Reading the interface of a minibinder designed against a Pyrobaculum aerophilum CRISPR-associated protein

Target, the CRISPR-associated protein (possibly one domain of it): MIQKEDVVSRAAAVARIAVNVEMAYDVIDELARMPEKYPELFARLSRLISKVARDVDKIINEKRLDAESDKILKNAYKRLSAWPKLLEDLFAELESKDEATRANMIRKFAALAVAPDTLTNKLNKILQG

Starting binder, 85 residues: NSSFFINLGNRLKIYFFDDDFGFLEYEIDKDEEDLEEAFEKVLDEYEEELDEEGEYTEEEKKKLRKEYLEQFKEYLREEEEEEEQ

Predicted complex (target, then binder):
């Protein structure tokens, strides 16, 4: 019973992570296309990444990972948790720029922030083990 | 792998993005007389973090250091061009 519920709970967390990561990439794509919407899109991106971080933390706190998997997820959690501050700092600099400069900075950020979906792959490998 | 710089007035925030939908964050005090020396110290800290993760060879670290130094110098040049406006 308890082990069965733990497996279902972890799979649900992994599924939510995959959806929220995909939605975060969609927000990043929209930032590149419509940089003038950055205040709303930064807030949305911050919320999505925070949800991913919370689900990663939930998996870590189940304490059923081997040492290597635990290290991998703790590193991922650390990196994901830094996103809200990154967006806050970028927002503060953007407020001092004219519209054309803001758009260029946002497009550069969006191009750099597009990353392979390696977190979902790492999570799936952990579930298989 | 790419770096991104955010100017916060008297401080410079430095972000090194990687393939894991993440980044490592560092900060330089812009009141320092030698910004390149300060950035070299950031790179030393970054390389210590890479050693703890154990995912990079010495050759890969040297390549990354060279790329990030070039990106930092380009950032400084771009800032000088803006100030000349």
């Amino acid at each position: 019973m308890i082990q069965k519920e733990d497996v279902v709970s972890r799979a649900a967390a992994v599924a939510r992570i995959a959806v929220n990561v995909e939605m975060a990439y969609d927000v990043i794509d929209e930032l590149a296309r419509m940089p003038e919407k950055y205040p709303e899109l930064f807030a949305r991106l911050s919320r999505l990444i925070s949800k991913v971080a919370r689900d990663v933390d939930k998996i870590i706190n189940e304490k059923r990972l081997d040492a290597e998997s635990d290290k991998i997820l703790k590193n991922a959690y650390k990196r994901l948790s830094a996103w809200p501050k990154l967006l806050e700092d970028l927002f503060a600099e953007l407020e001092s720029k004219d519209e054309a400069t803001r758009a260029n900075m946002i497009r550069k950020f969006a191009a750099l922030a597009v990353a392979p979906d390696t977190l979902t792959n790492k999570l799936n490998k952990i579930l298989q083990g | 792998n790419s770096s991104f710089f955010i100017n916060l007035g008297n401080r410079l925030k430095i972000y090194f993005f990687d393939d894991d939908f993440g980044f490592l964050e560092y900060e330089i005090d812009k009141d320092e007389e030698d910004l390149e020396e300060a950035f070299e110290k950031v790179l030393d800290e970054y390389e210590e973090e890479l050693d703890e993760e154990g995912e990079y060879t010495e050759e890969e670290k040297k390549k990354l250091r060279k790329e990030y130094l070039e990106q930092f110098k380009e950032y400084l040049r771009e800032e000088e061009e803006e100030e000349e406006q």

The site was mostly helical. Three binder strands and a loop lay across the target's hydrophobic W83, L86, L90, F109 and L112, with charged target residues such as K78, R79, D89, E93 and K122 around them. Nobody measured binding here, so every structure and outcome is a computed prediction. Mutations always refer to the binder, and each variant was compared with the current lead, initially the starting design.

1. F23→K + E25→D. F23 had rested on target A82, W83 and L86, while E25 sat near the like-charged target D89. Predicted binding deteriorated. The variant could not be placed reliably, so its contacts were unknown. Putting a charge against a hydrophobic patch was a plausible cause, though neither mutation was tried alone.

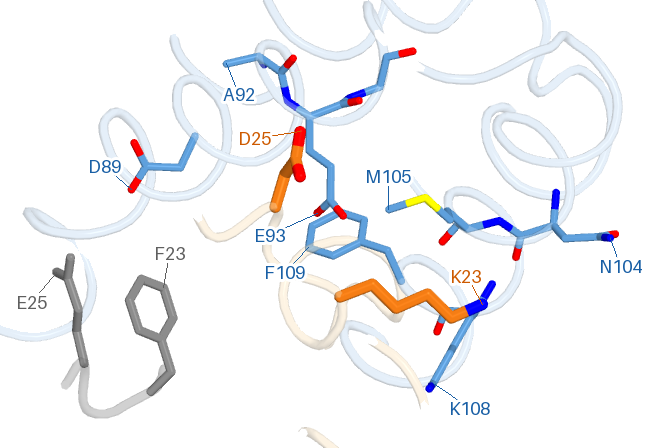
F23→K + E25→D overlaid on the earlier pose, with old side chains gray, new ones orange and target residues, including D89, E93 and F109, blue. These views use one predicted model apiece and draw its polar contacts as dashes; only those that persist from model to model count as bonds in the text.

2. I6→V + N7→L. On the first strand, I6 had touched target D89, L90 and E93, and N7's backbone had hydrogen-bonded to E93. The pair was computed to bind more tightly and became the current lead. Both positions kept their partners, while binder F4 reached target L86 and binder L8 reached target A92. The strand may have seated better, but the credit could not be divided.

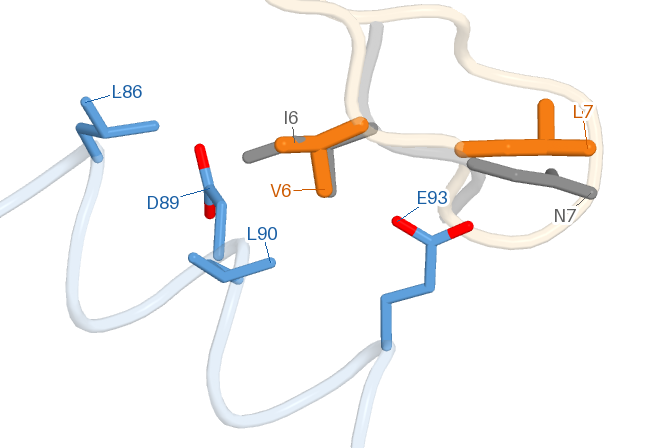
I6→V + N7→L beside target L86, D89, L90 and E93.

3. V6→M. V6 had lain against target D89, L90 and E93. Methionine shifted predicted binding unfavorably. It touched the same residues, but binder F4 lost target L86, and binder Y15 lost its hydrogen bond to target D89. The longer side chain probably nudged its neighbours out of place.

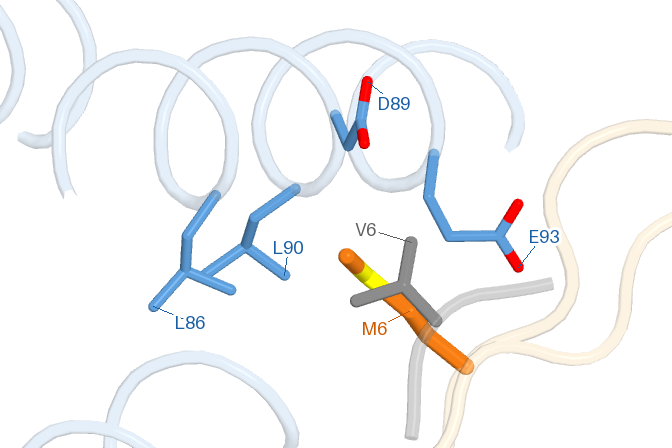
V6→M among target L86, D89, L90 and E93.

4. F23→P. Besides covering target A82, W83 and L86, this third-strand phenylalanine had made a backbone hydrogen bond with target R79. Per the model, proline enhanced recognition, and it was carried forward. P23 kept A82 and W83 but gave up the hydrogen bond, while binder F17 picked up target L86. Proline's compact, rigid ring may have steadied the end of the adjoining loop.

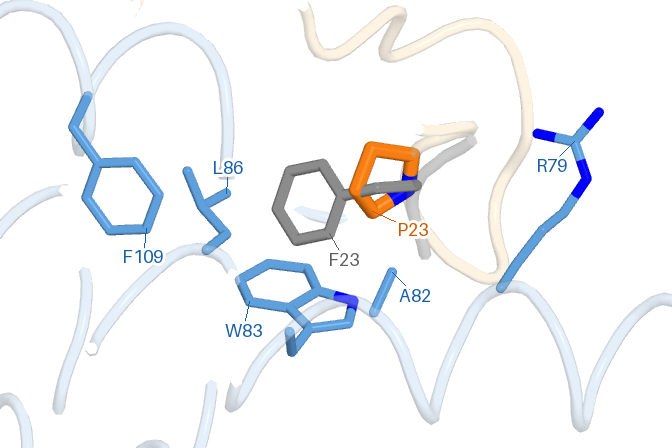
F23→P with target R79, A82, W83, L86 and F109.

5. F4→Y + P23→W + E49→A. F4 had nestled among target L86, L90, K108, F109 and L112, P23 had touched target A82 and W83, and E49 had formed a salt bridge with target K78. These mutations were expected to weaken the complex. W23 reached target F109 and A113, but Y4 lost L86 and K108, and the salt bridge vanished. A hydroxyl in a greasy pocket, extra bulk or the missing charge could each have contributed.

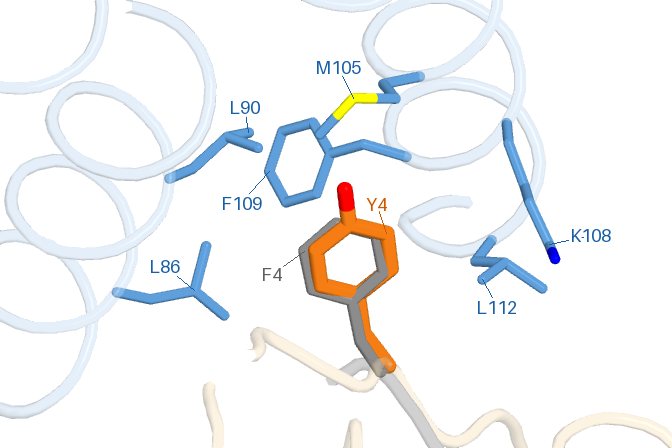
F4→Y amid target L86, L90, K108, F109 and L112.

6. P23→Y + L24→I + E25→T. P23 had contacted target A82 and W83, L24 had leaned on target R79, and E25 had paired with target K85. Predicted affinity fell far below that of the current lead. No trustworthy pose emerged, leaving no contacts to explain which change to this strand mattered.

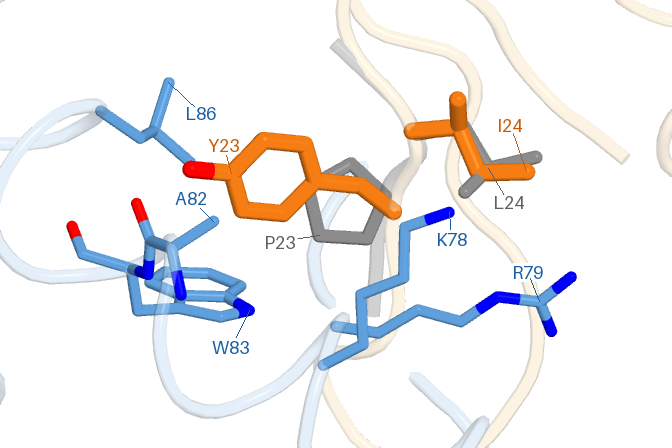
P23→Y + L24→I with target K78, R79, A82, W83 and L86.

7. P23→L. The proline had sat on target A82 and W83. Modelled binding deteriorated sharply. Leucine kept both and added target L86, yet binder F21, in the loop, lost target A76 and R79. This suggested that proline's effect on loop shape mattered more than extra hydrophobic contact.

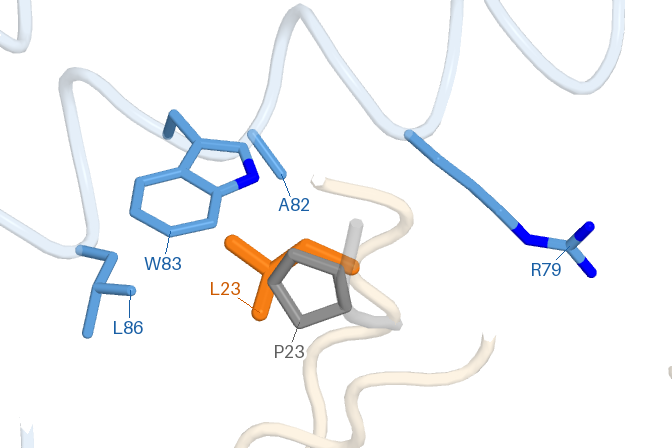
P23→L against target R79, A82, W83 and L86.

8. S2→D + F17→Y. S2 had touched target L112, and F17, on the second strand, had contacted target W83, L86, L112 and A113. The computed result was much weaker binding. D2 stayed on L112, while Y17 lost W83 and A113. Both mutations added polarity beside hydrophobic residues, so either might have been costly.

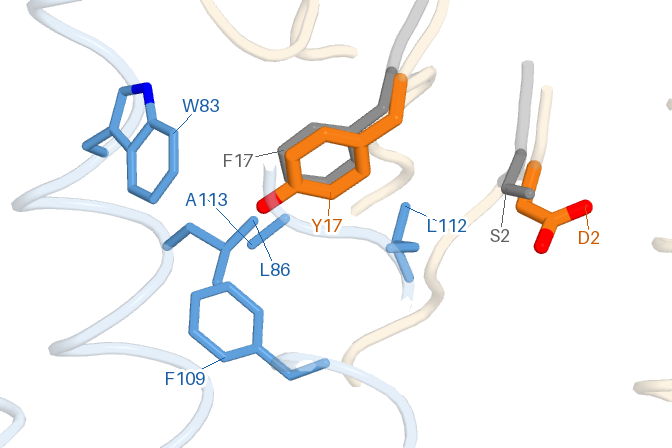
S2→D + F17→Y with target W83, L86, F109, L112 and A113.

9. L8→N. On the first strand, L8 had lain across target D89, A92 and E93. Asparagine shifted predicted binding strongly for the worse. N8 held no lasting contact, and binder F21 lost its backbone hydrogen bond to target W83. Leucine had probably been covering A92 and the carbon portions of the acidic side chains, a job poorly suited to a polar amide.

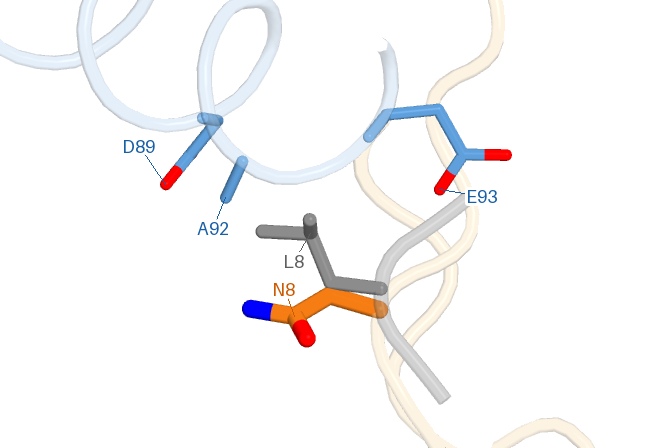
L8→N facing target D89, A92 and E93.

10. S2→G + E47→L + L50→N. S2 had rested on target L112. In the first helix, E47 had made no lasting contact and L50 had only grazed target R79. Per the model, recognition improved, making this the current lead. G2 just brushed L112 and L47 stayed clear of the target, while N50 and the backbone of binder F16 gained hydrogen bonds to R79. Better polar partners for that arginine were a plausible explanation, though no mutation was isolated.

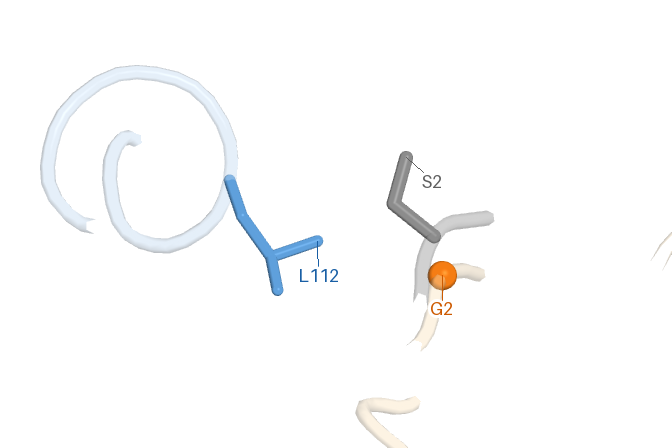
S2→G next to target L112.

11. F4→L. F4 had been in contact with target L90, K108, F109 and L112. Leucine was expected to weaken the complex. It kept only F109 and L112, and binder F17 lost target W83. The smaller side chain apparently could not span the pocket.

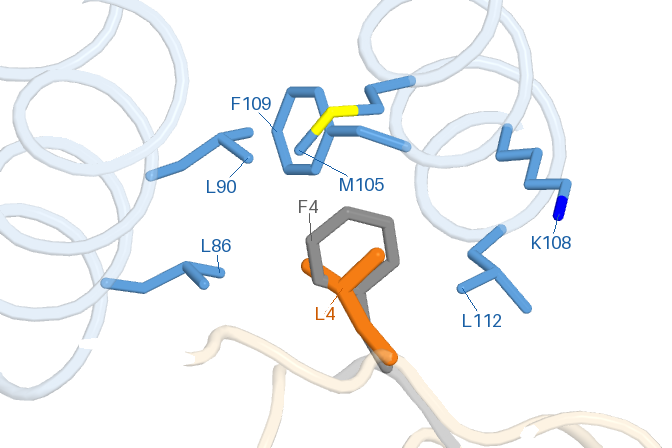
F4→L within the pocket of target L86, L90, M105, K108, F109 and L112.

12. V6→L. Valine had contacted target D89, L90 and E93. Predicted affinity declined steeply from the current lead. L6 kept those partners, but binder L7 lost its backbone hydrogen bond to target E93, and binder L8 slipped off target A92 and E93. As with methionine, a larger residue seemed to displace its neighbours.

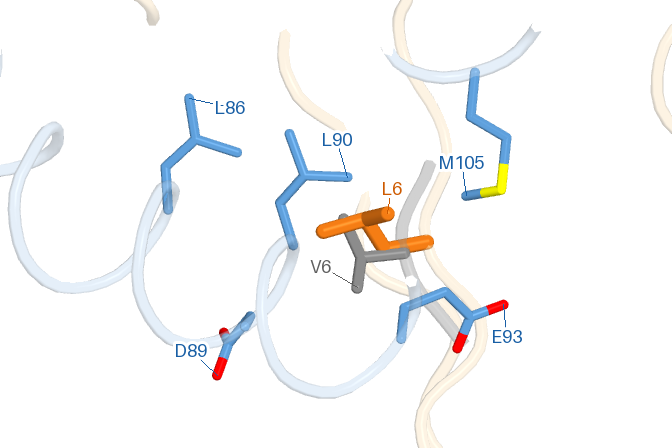
V6→L near target L86, D89, L90, E93 and M105.

13. L8→N + K63→E. L8 had covered target D89, A92 and E93, whereas K63, in the second helix, had no stable target partner. Predicted binding deteriorated greatly. N8 hydrogen-bonded to D89 this time, E63 remained off the interface, and binder V6 lost target L90. Since L8→N alone had fared similarly on an earlier lead, the lost leucine was the likelier cause.

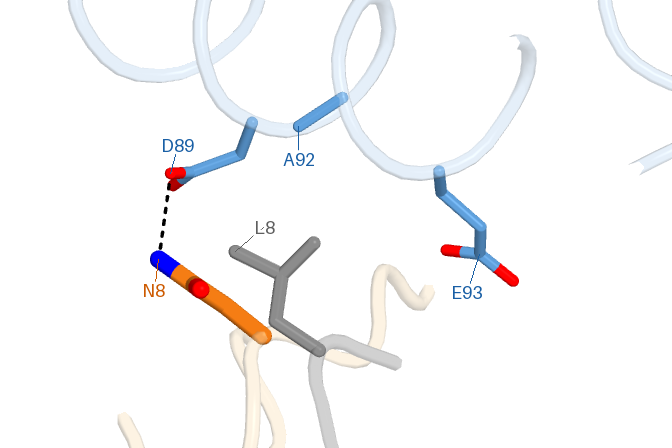
L8→N alongside target D89, A92 and E93.

14. G2→S + S3→T + G22→A. G2 and S3 had skimmed target L112, and the backbone of G22, in the loop, had hydrogen-bonded to target R79. The variant was computed to bind far more weakly. S2 settled on L112, T3 still only skimmed it, and A22 kept the bond while pressing on R79. Binder F21 lost target I72 and A76, so the added methyl at 22 may have distorted the loop, although it was not tested separately.

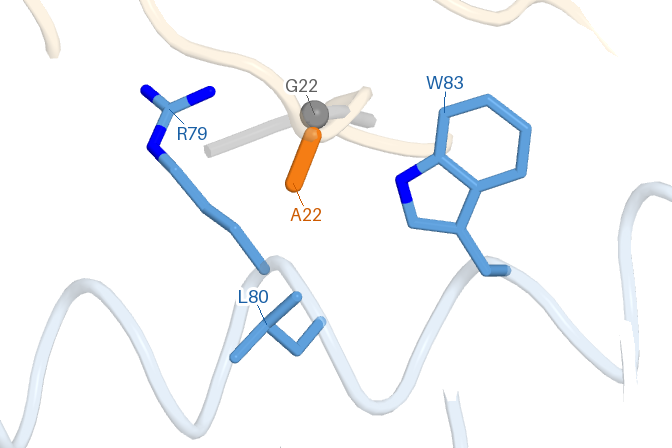
G22→A by target R79, L80 and W83.

15. V6→L + L8→N. Both original residues had touched target D89 and E93, with V6 also on target L90 and L8 on target A92. Together the mutations moved predicted binding far in the unfavorable direction. L6 lost E93, N8 merely grazed D89, and binder L7 and Y15 lost their hydrogen bonds to those acids. Each mutation had fared badly alone, and neither appeared to compensate for the other.

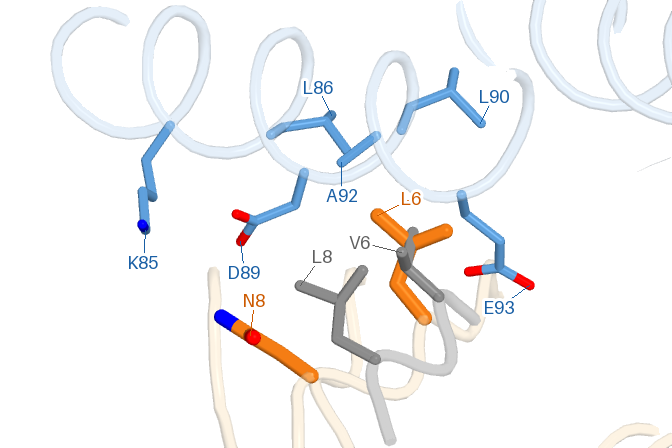
V6→L + L8→N with target K85, L86, D89, L90, A92 and E93.

16. E25→Y. E25 had formed a salt bridge with target K85 while sitting close to the like-charged target D89. Per the model, recognition was severely impaired. Y25 lay against K85 without the charge pairing, and backbone hydrogen bonds from binder L7 to target E93 and binder F16 to target R79 disappeared. The salt bridge was probably worth more than any relief from repulsion.

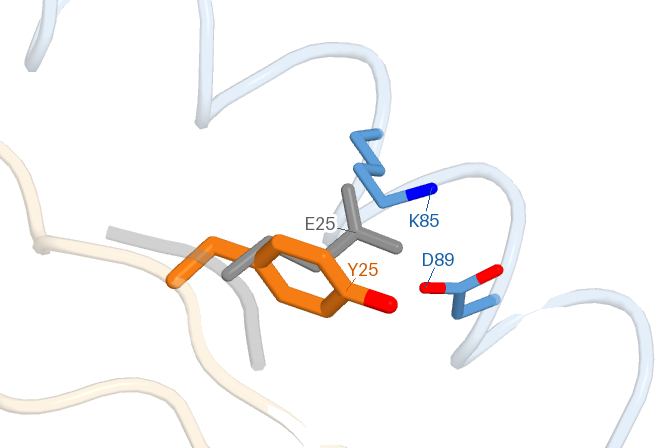
E25→Y near target K85 and D89.

17. F4→L + E25→Y. F4 had reached target L90, K108, F109 and L112, and E25 had paired with target K85. The combination was expected to weaken the complex greatly. L4 again lost L90 and K108, and Y25 again touched K85 without a salt bridge. The drawbacks of the single mutations seemed to persist.

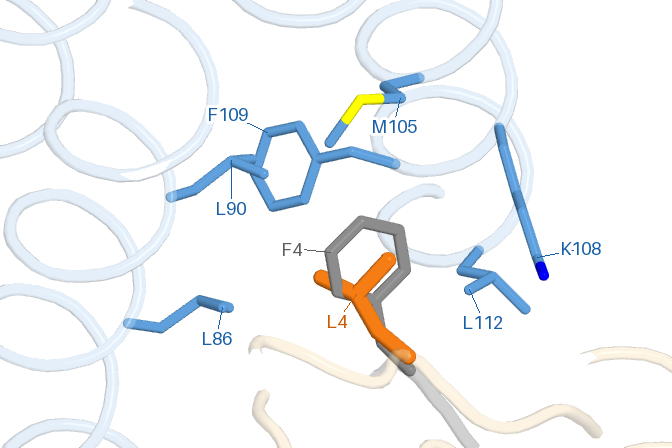
F4→L with target L86, L90, K108, F109 and L112.

The best design was variant 10, predicted to bind far better than the start and modelled with a confident interface. It carried S2→G + I6→V + N7→L + F23→P + E47→L + L50→N.

Final binder: NGSFFVLLGNRLKIYFFDDDFGPLEYEIDKDEEDLEEAFEKVLDEYLEENDEEGEYTEEEKKKLRKEYLEQFKEYLREEEEEEEQ

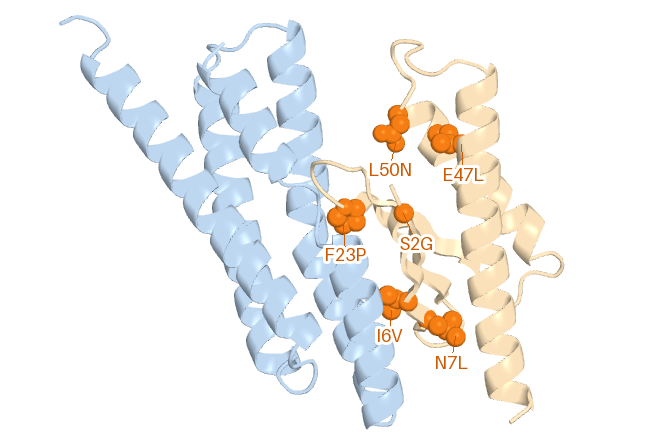
The final complex, with the target pale blue, the binder pale orange and side chains that differ from the start as orange spheres.

On the target's hydrophobic surface, the predictions favored phenylalanine at binder position 4, spanning target L90, F109 and L112, and a compact valine at 6. They also favored leucine at 8 over target A92 and proline at 23 against target A82 and W83. Binder F17 and F21 supplied further aromatic packing, and G22 hydrogen-bonded to target R79, though none was varied alone.

Around that core, the favored design offered complementary polar groups. Binder E25 paired with target K85, the best-supported of these interactions. Binder D18 and N50 met target R79, binder K13 and Y15 met target D89, and binder D20 and E49 met target K122 and K78, respectively.

The predictions argued against shrinking binder position 4 to leucine, enlarging 6, putting asparagine at 8, replacing proline 23 or trading the acid at 25 for tyrosine. A mutation that kept or added contacts of its own often still fared worse when its neighbours lost theirs.